Interviewer: How does a binder grip a surface where exposed leucine, isoleucine and proline lie among acidic and basic side chains? That is the problem at this site on N-acetyl-1-D-myo-inositol-2-amino-2-deoxy-alpha-D-glucopyranoside deacetylase from Propionibacteriaceae.

The target is: MTDLIEILSEDRGRLSGKRLLFVHAHPDDETLQTGTLIATLTENNAVVDLITCTRGEQGEVVSGVLPDNITEEDLVLARKTELSDACAKLGIHRRFFLGEYPARTRGKQPREYKDSGMRWIREGMAGPDENTGADSLTKSDFDEAVADLMAAIEELSPCAVISYDAGGSYNHPDHVRTHEIAKKACADLDVTFYEIASEPGQGGFVYFDFSDKLPKLREALGFYRTQLTVCEDHVRHVGGNTEEFHTEIGIR

The starting 68-residue minibinder is: MINFSSFKNSSELKYKLIKLKMEGYDFTEEELADLYRSMRSVFDDSLFEEVINFVGHDEILKQYEKFR

A model of the two together, with the target as the first chain:
């Protein structure tokens, strides 16, 4: 009914009771990419739900946080607890993984969509990993993933869905695929879809400054101990790459 | 004896449980009851079911009933 961009610009008290669904690819993306936006929404009493498409199966673990030789199953469970703590800090109402009810087509057995992995094509640009598995998000049946997200949208009844723009942040294959899935699901259900700008200053977006939520962002990020380290003015990922805090967010 | 009531969030409790599992730690009956109460405090329902299966679902429930 009411445009989210207009509400954020003019009167954030109108967020109260609005239901919004964020759709992200991996545990930590909701905090890294949109944590300050989510905190702004929830502190103004919006009801924010989250769908995370994968469980963080790929990637290295920050040294010293967990025992060496941890199994994939135990790592995934630890990362689920990190996601839960971060979501609670941000005020997220409910969180689900794509492929589990309610984000699963009625009558189908639950499934997992696995992290597709990525490789750097060049500085700041990701591309497909050479050994992406058949159960990964990017190799899975697109129509199946769309139907699973549609089931969640119907159950959760958001007035709008928020996800990545077509650039997928830094062209991460899972972010691009998540954008495609969310765009298609929203088009098929005639639900409003908002995109988050991949690059600062990208044209065609309205930019909001959420730097007042930086303290909460830092706290939420601090739960992702297996994946990153929170520094004074940036995040250091387990692979060594750094990422600035996202406090100015473009929405369209 | 480990004080499980000191854990305030799900990830810190889970990290501790993983480390104890890798060490082969033997919980006392009182520790299992305390652990069950701590898990109920910090995990949502979905996580609770997964973590209780990690630790040993039937044994924890038995000890909790004993110390209720």
């Amino acid at each position: 009914m009411t445009d989210l961009i207009e509400i954020l610009s003019e009167d954030r008290g109108r967020l109260s009771g609005k239901r919004l669904l964020f759709v992200h690819a991996h545990p930590d993306d909701e905090t890294l990419q949109t944590g300050t936006l989510i905190a702004t929404l929830t502190e103004n009493n919006a009801v924010v739900d989250l769908i995370t498409c994968t469980r963080g199966e790929q990637g290295e673990v920050v040294s010293g946080v967990l025992p060496d030789n941890i199994t994939e199953e135990d790592l995934v469970l630890a990362r689920k607890t990190e996601l839960s703590d971060a979501c609670a800090k941000l005020g997220i109402h409910r969180r689900f993984f794509l492929g589990e009810y309610p984000a699963r087509t009625r009558g189908k057995q639950p499934r997992e969509y696995k992290d597709s992995g990525m490789r750097w094509i060049r500085e700041g640009m990701a591309g497909p990993d050479e050994n992406t598995g058949a159960d990964s998000l990017t190799k899975s049946d697109f129509d199946e993933a769309v139907a699973d997200l549609m089931a969640a949208i119907e159950e959760l009844s958001p007035c709008a869905v928020i996800s990545y723009d077509a650039g997928g942040s830094y062209n991460h294959p899972d972010h691009v695929r998540t954008h495609e899935i969310a765009k298609k699901a929203c088009a098929d259900l005639d639900v409003t879809f908002y995109e988050i700008a991949s690059e600062p200053g990208q044209g065609g977006f309205v930019y909001f400054d959420f730097s007042d939520k930086l303290p909460k962002l830092r706290e939420a990020l601090g739960f992702y101990r297996t994946q990153l380290t929170v520094c004074e003015d940036h995040v250091r990922h387990v692979g060594g790459n750094t990422e600035e805090f996202h406090t100015e967010i473009g929405i369209r | 004896m480990i004080n499980f009531s000191s854990f305030k969030n799900s990830s810190e409790l889970k990290y501790k449980l993983i480390k104890l599992k890798m060490e082969g730690y033997d919980f006392t009956e009182e520790e299992l009851a305390d652990l069950y109460r701590s898990m109920r405090s910090v995990f949502d329902d979905s996580l609770f079911e997964e973590v209780i299966n990690f630790v040993g679902h039937d044994e924890i429930l038995k000890q909790y009933e004993k110390f209720r």

Designer: Every structure and binding outcome here is a prediction from a modelled complex, with nothing measured. Each variant makes swaps in the best binder so far, the parent sequence.

Interviewer: Binder S11, in helix 1, touches target T81 and E82 and hydrogen-bonds to target D85 through both backbone and side chain. Would you estimate that S11D strengthens, weakens or preserves binding?

Designer: Weakens it greatly, by this estimate, and no reliable pose emerges. Target E82 and D85 probably repel the added carboxylate.

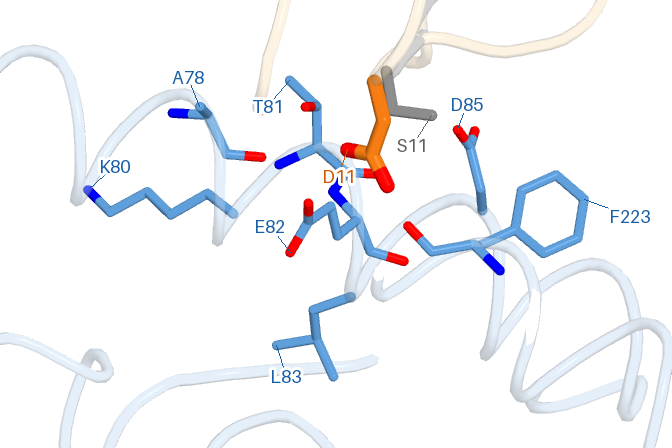
S11D is overlaid on the parent pose near target T81, E82 and D85, with the old side chain gray, the new one orange and target residues blue. Only one of the repeated predictions is pictured each time, with dashes for its possible hydrogen bonds; the text goes by what most predictions agree on, which may be fewer bonds.

Interviewer: Will S11N, an uncharged replacement for that serine, let the binder engage more strongly?

Designer: No, far less strongly in the prediction, again without a dependable pose. Charge alone cannot explain both results, so serine's small size and bonding geometry likely matter.

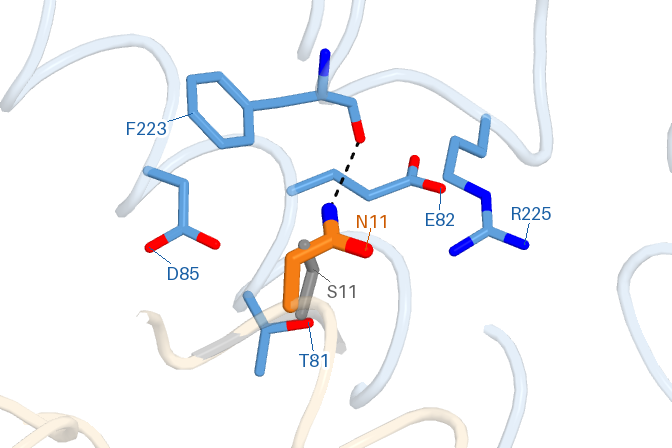
S11N is shown with target T81, E82 and D85.

Interviewer: In helix 1, S10 hydrogen-bonds to target T81 and D85, while binder I18 rests against target P67 and I70. Does S10V with I18L reduce affinity?

Designer: Yes, predicted affinity falls sharply, and the binder's placement is uncertain. Valine may crowd its site or leucine may fit poorly, but the swaps cannot be separated.

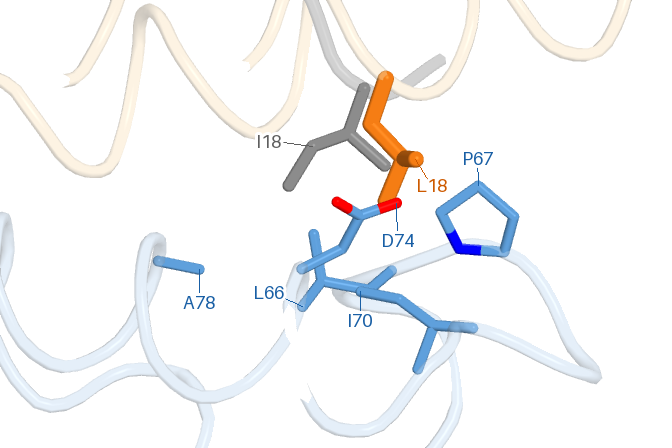
I18L is overlaid on the parent pose near target L66, P67 and I70.

Interviewer: Binder loop residue D44 forms a salt bridge with target R95. Is D44T an upgrade?

Designer: No, it's a predicted downgrade. Threonine only grazes target A88, and the pose shifts: binder K14 pairs with target D85, while binder N9 leaves target D85 and F223. The lost bridge may help orient the binder.

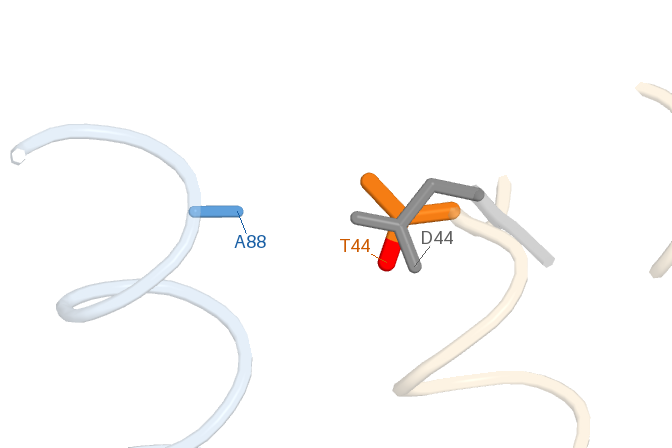
D44T is shown near target A88, with the old binder overlaid on the new pose.

Interviewer: M22, in helix 1, lies against target P67. Does M22H impair binding?

Designer: No, modelled binding is left intact. Histidine keeps that contact and hydrogen-bonds to target N69, perhaps merely replacing a bond to water. The parent sequence stays.

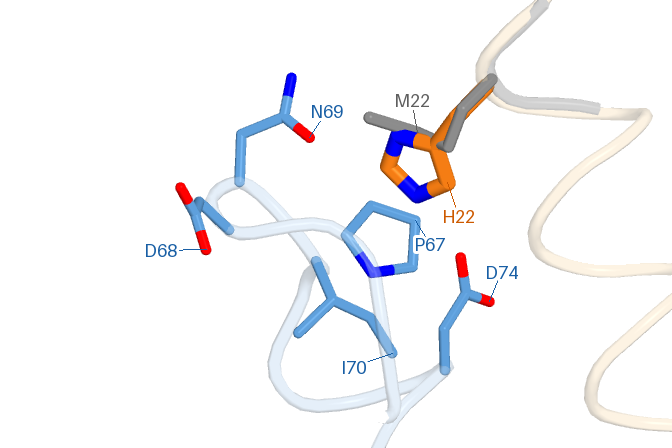
M22H is shown with target P67 and N69.

Interviewer: Y15, in helix 1, nestles among target V65, L66 and R225 and hydrogen-bonds to target E82. Binder L47, in helix 3, touches target K80 and T81. What is your estimate for Y15A with L47Q?

Designer: Much weaker binding, by this estimate, with no trustworthy pose. Removing the ring and making the leucine polar probably strips away packing, though either could dominate.

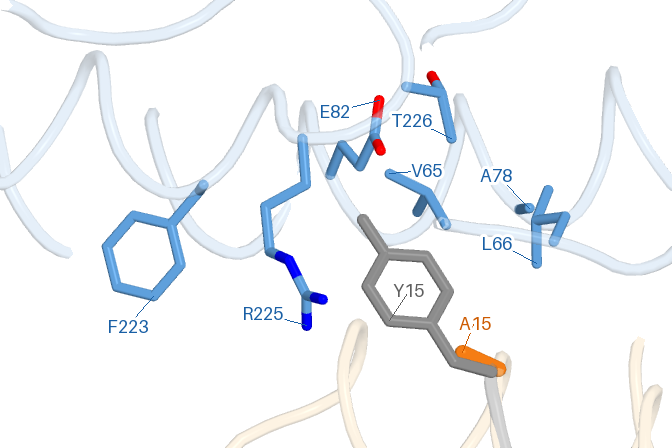
Y15A is overlaid on the parent pose among target V65, L66, E82 and R225.

Interviewer: Binder loop residue N9 touches target D85 and F223, and next door the S10 hydroxyl bonds to target T81 and D85. Will N9T with S10A let the binder engage more strongly?

Designer: Yes, far more strongly, as computed, and this becomes the parent sequence. Binder T9 touches target F223, while binder A10 keeps the packing against target T81 and the backbone bond to target D85. Alanine may favor the helix and threonine may cap it, but neither earns the credit alone.

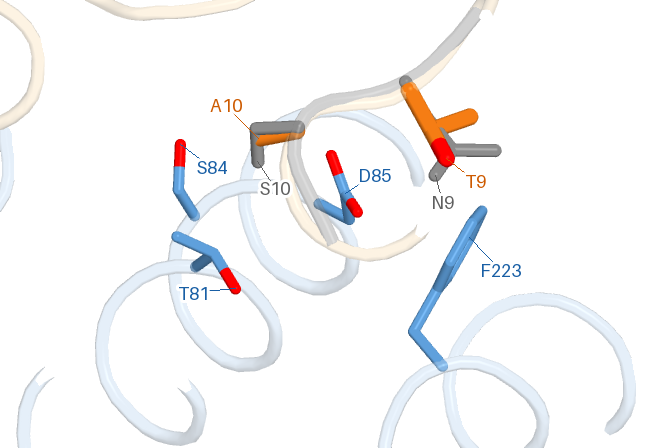
N9T and S10A are shown with target T81, D85 and F223.

Interviewer: In helix 3, L47 now touches target K80, T81 and R95, and binder F54 covers target D74 and L77. Does L47P with F54K reduce affinity?

Designer: Yes, expected affinity drops steeply, and no convincing pose remains. Proline may disrupt the helix, and lysine gives up an aromatic surface.

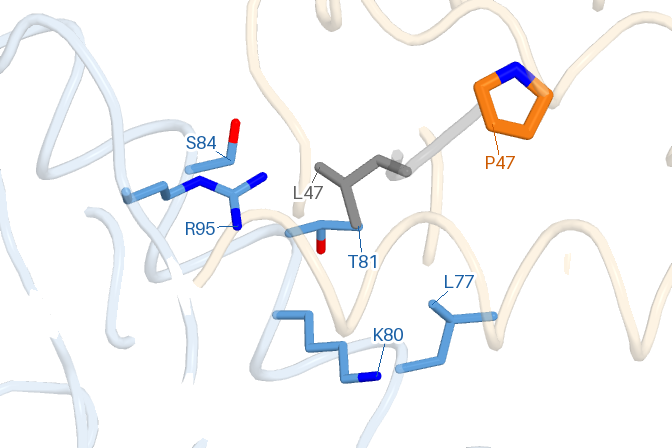
L47P is overlaid on the parent pose near target K80, T81 and R95.

Interviewer: K14, in helix 1, lies along target L77, A78 and T81. Is K14M an upgrade?

Designer: Yes, it's a predicted upgrade, and it joins the parent sequence. Methionine touches target L77 and T81, plausibly covering this largely nonpolar patch without the cost of burying a charge.

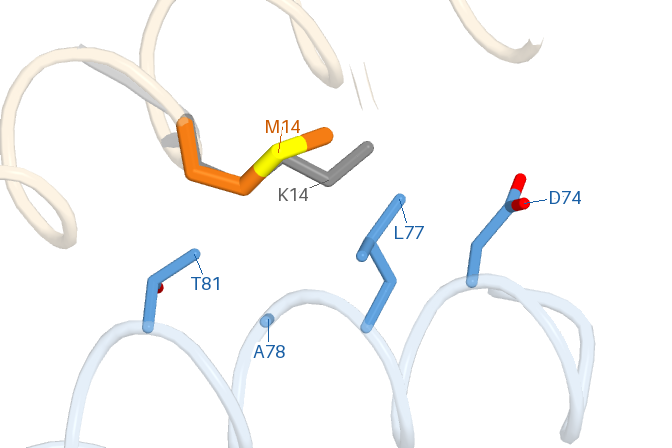
K14M is shown with target L77, A78 and T81.

Interviewer: Binder M22 touches target P67, and binder loop residue F43 touches target T81. Does M22K with F43Y impair binding?

Designer: No, computed binding is about the same, so neither is kept. Both contacts persist and lysine adds hydrogen bonds to the backbone of target D68 and N69. Binder I18 loses target I70, however, possibly offsetting that gain.

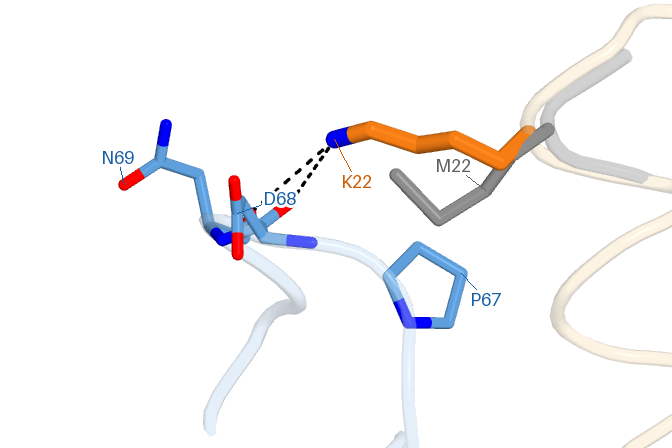
M22K is shown with target P67, D68 and N69.

Interviewer: Take binder F43, on target T81, and binder F54, on target D74 and L77. Does F43N with F54Y strengthen, weaken or preserve binding?

Designer: Weakens it, by this estimate. Tyrosine keeps its packing and hydrogen-bonds to target D74, but asparagine finds no steady partner. Binder I18 and M22 gain contacts while binder A10 and E50 lose some. Losing the loop's ring may be responsible, though that swap is not isolated.

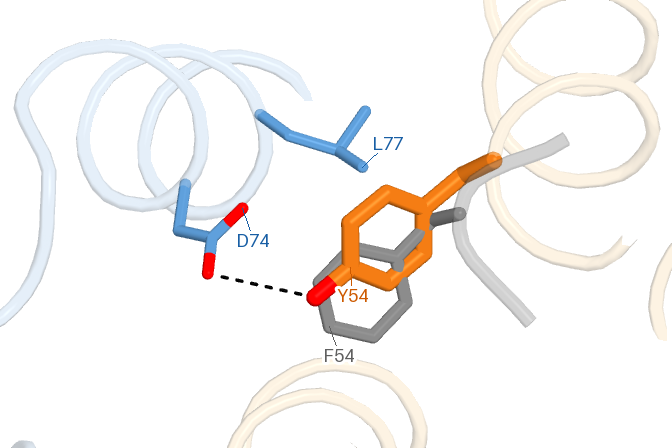
F54Y is shown with target D74 and L77.

Interviewer: K16, in helix 1, makes no lasting target contact. Binder E50, in helix 3, touches target L77 and forms a salt bridge with target K80. Will K16L with E50D make engagement stronger?

Designer: No, the binder is predicted to engage about as strongly, and the parent sequence stands. Leucine stays off the target, aspartate keeps the bridge but loses the packing, and binder S46 bonds to target R95. Charge may matter more than length at binder position 50.

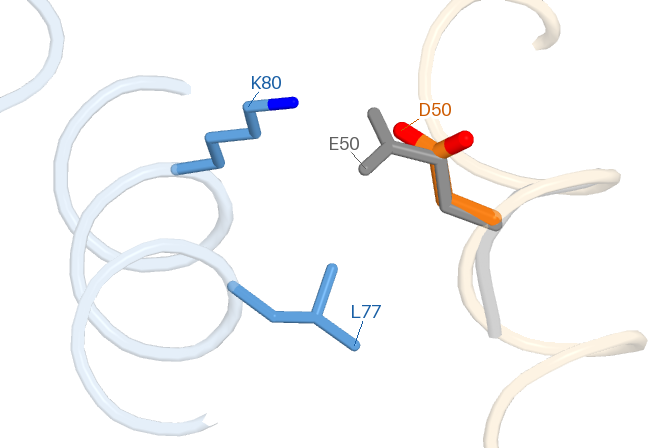
E50D is shown with target L77 and K80.

Interviewer: Does M22K alone, replacing the methionine against target P67, reduce affinity?

Designer: No, it leaves predicted affinity about as is, and is not adopted. Lysine touches target P67 and bonds to the backbone of target D68, while binder I18 again loses target I70. This suggests F43Y is roughly neutral too.

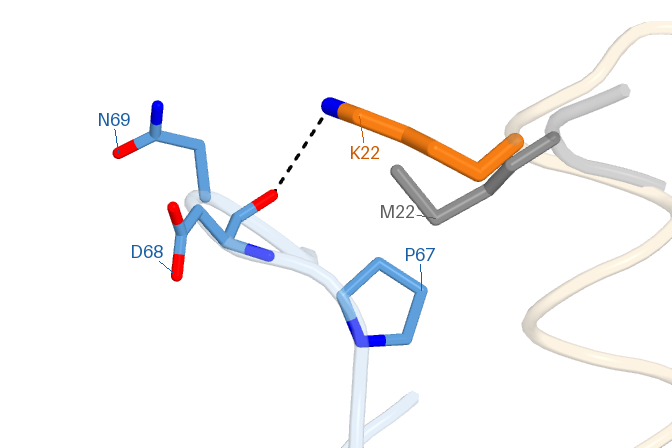
M22K is shown beside target P67, D68 and N69.

Interviewer: Binder A10 contacts target T81 and D85, and binder F54 covers target D74 and L77. Is A10S with F54K an upgrade?

Designer: No, it's a downgrade in the model. Serine regains its hydrogen bonds to target T81 and D85, and helix 1 gains other contacts, but lysine only brushes target E73. Lost aromatic packing could explain the decline, as could serine's lower helix preference.

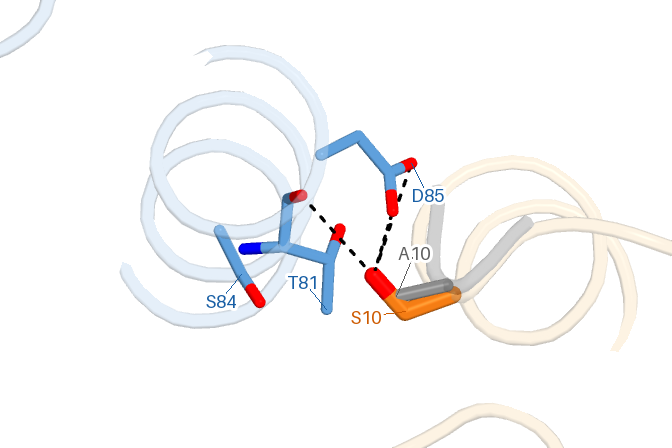
A10S is shown with target T81, S84 and D85.

Interviewer: Binder M14 touches target L77 and T81, and binder V51, in helix 3, meets the same leucine. Does M14P with V51L impair binding?

Designer: Yes, predicted binding is severely impaired. The new leucine still reaches target L77, but proline retains only target T81, and binder I18 trades target L66 for D74. Proline probably distorts helix 1, although V51L may contribute.

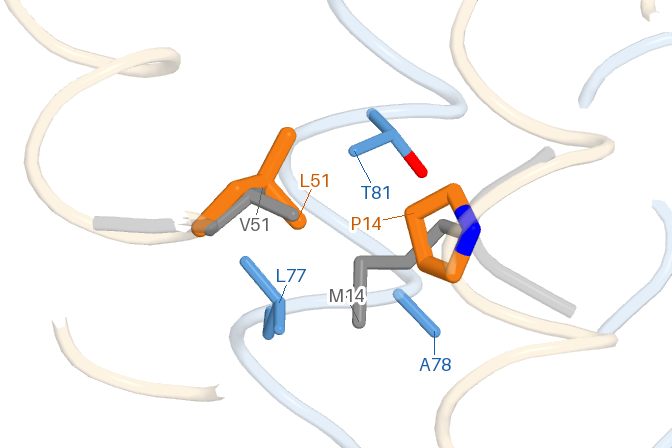
M14P and V51L are shown with target L77, A78 and T81.

Interviewer: E12, in helix 1, scarcely reaches target D85. Would you estimate that E12D strengthens, weakens or preserves binding?

Designer: Preserves it, by this estimate, so the parent sequence stays. Aspartate forms a salt bridge with target R225, which also bonds to binder S11. The contacts don't explain why no gain follows.

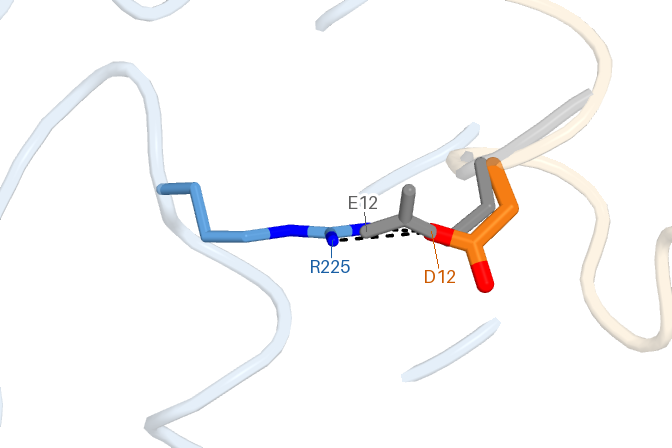
E12D is shown with target R225.

Interviewer: Which design comes out best overall?

Designer: The one carrying N9T, S10A and K14M, which is predicted to bind far better than the start, with a confidently modelled interface.

Its sequence is: MINFSSFKTASELMYKLIKLKMEGYDFTEEELADLYRSMRSVFDDSLFEEVINFVGHDEILKQYEKFR

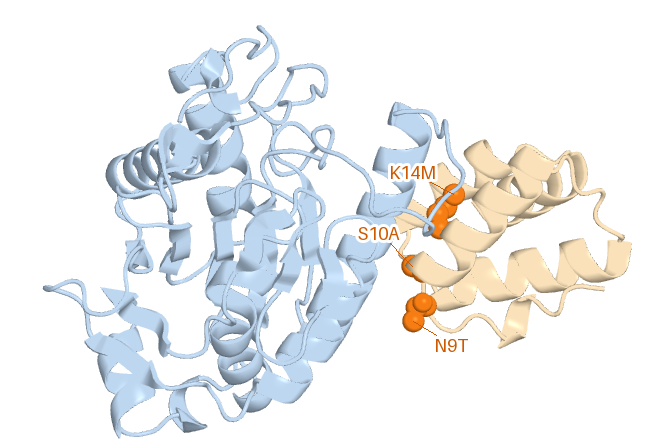
The final complex is shown with the target pale blue, the binder pale orange and side chains that differ from the start as orange spheres.

Interviewer: What does this target want from a binder?

Designer: The predictions favor small residues where helix 1 begins: T9 with A10, and S11 bonding to target D85. Further along, they favor nonpolar M14 over lysine against target L77 and T81, and in the loop, acidic D44 facing target R95. Binder Y15, I18, F43, L47 and F54 supply aromatic or aliphatic packing, though the evidence for each comes from paired swaps.

Binder positions 12, 16, 22 and 50 tolerate the swaps tried, and extra polar contacts there bring no clear predicted gain. The predictions argue against aspartate or asparagine at binder position 11, proline within the contacting helices, and trading the large packing residues for small or polar ones.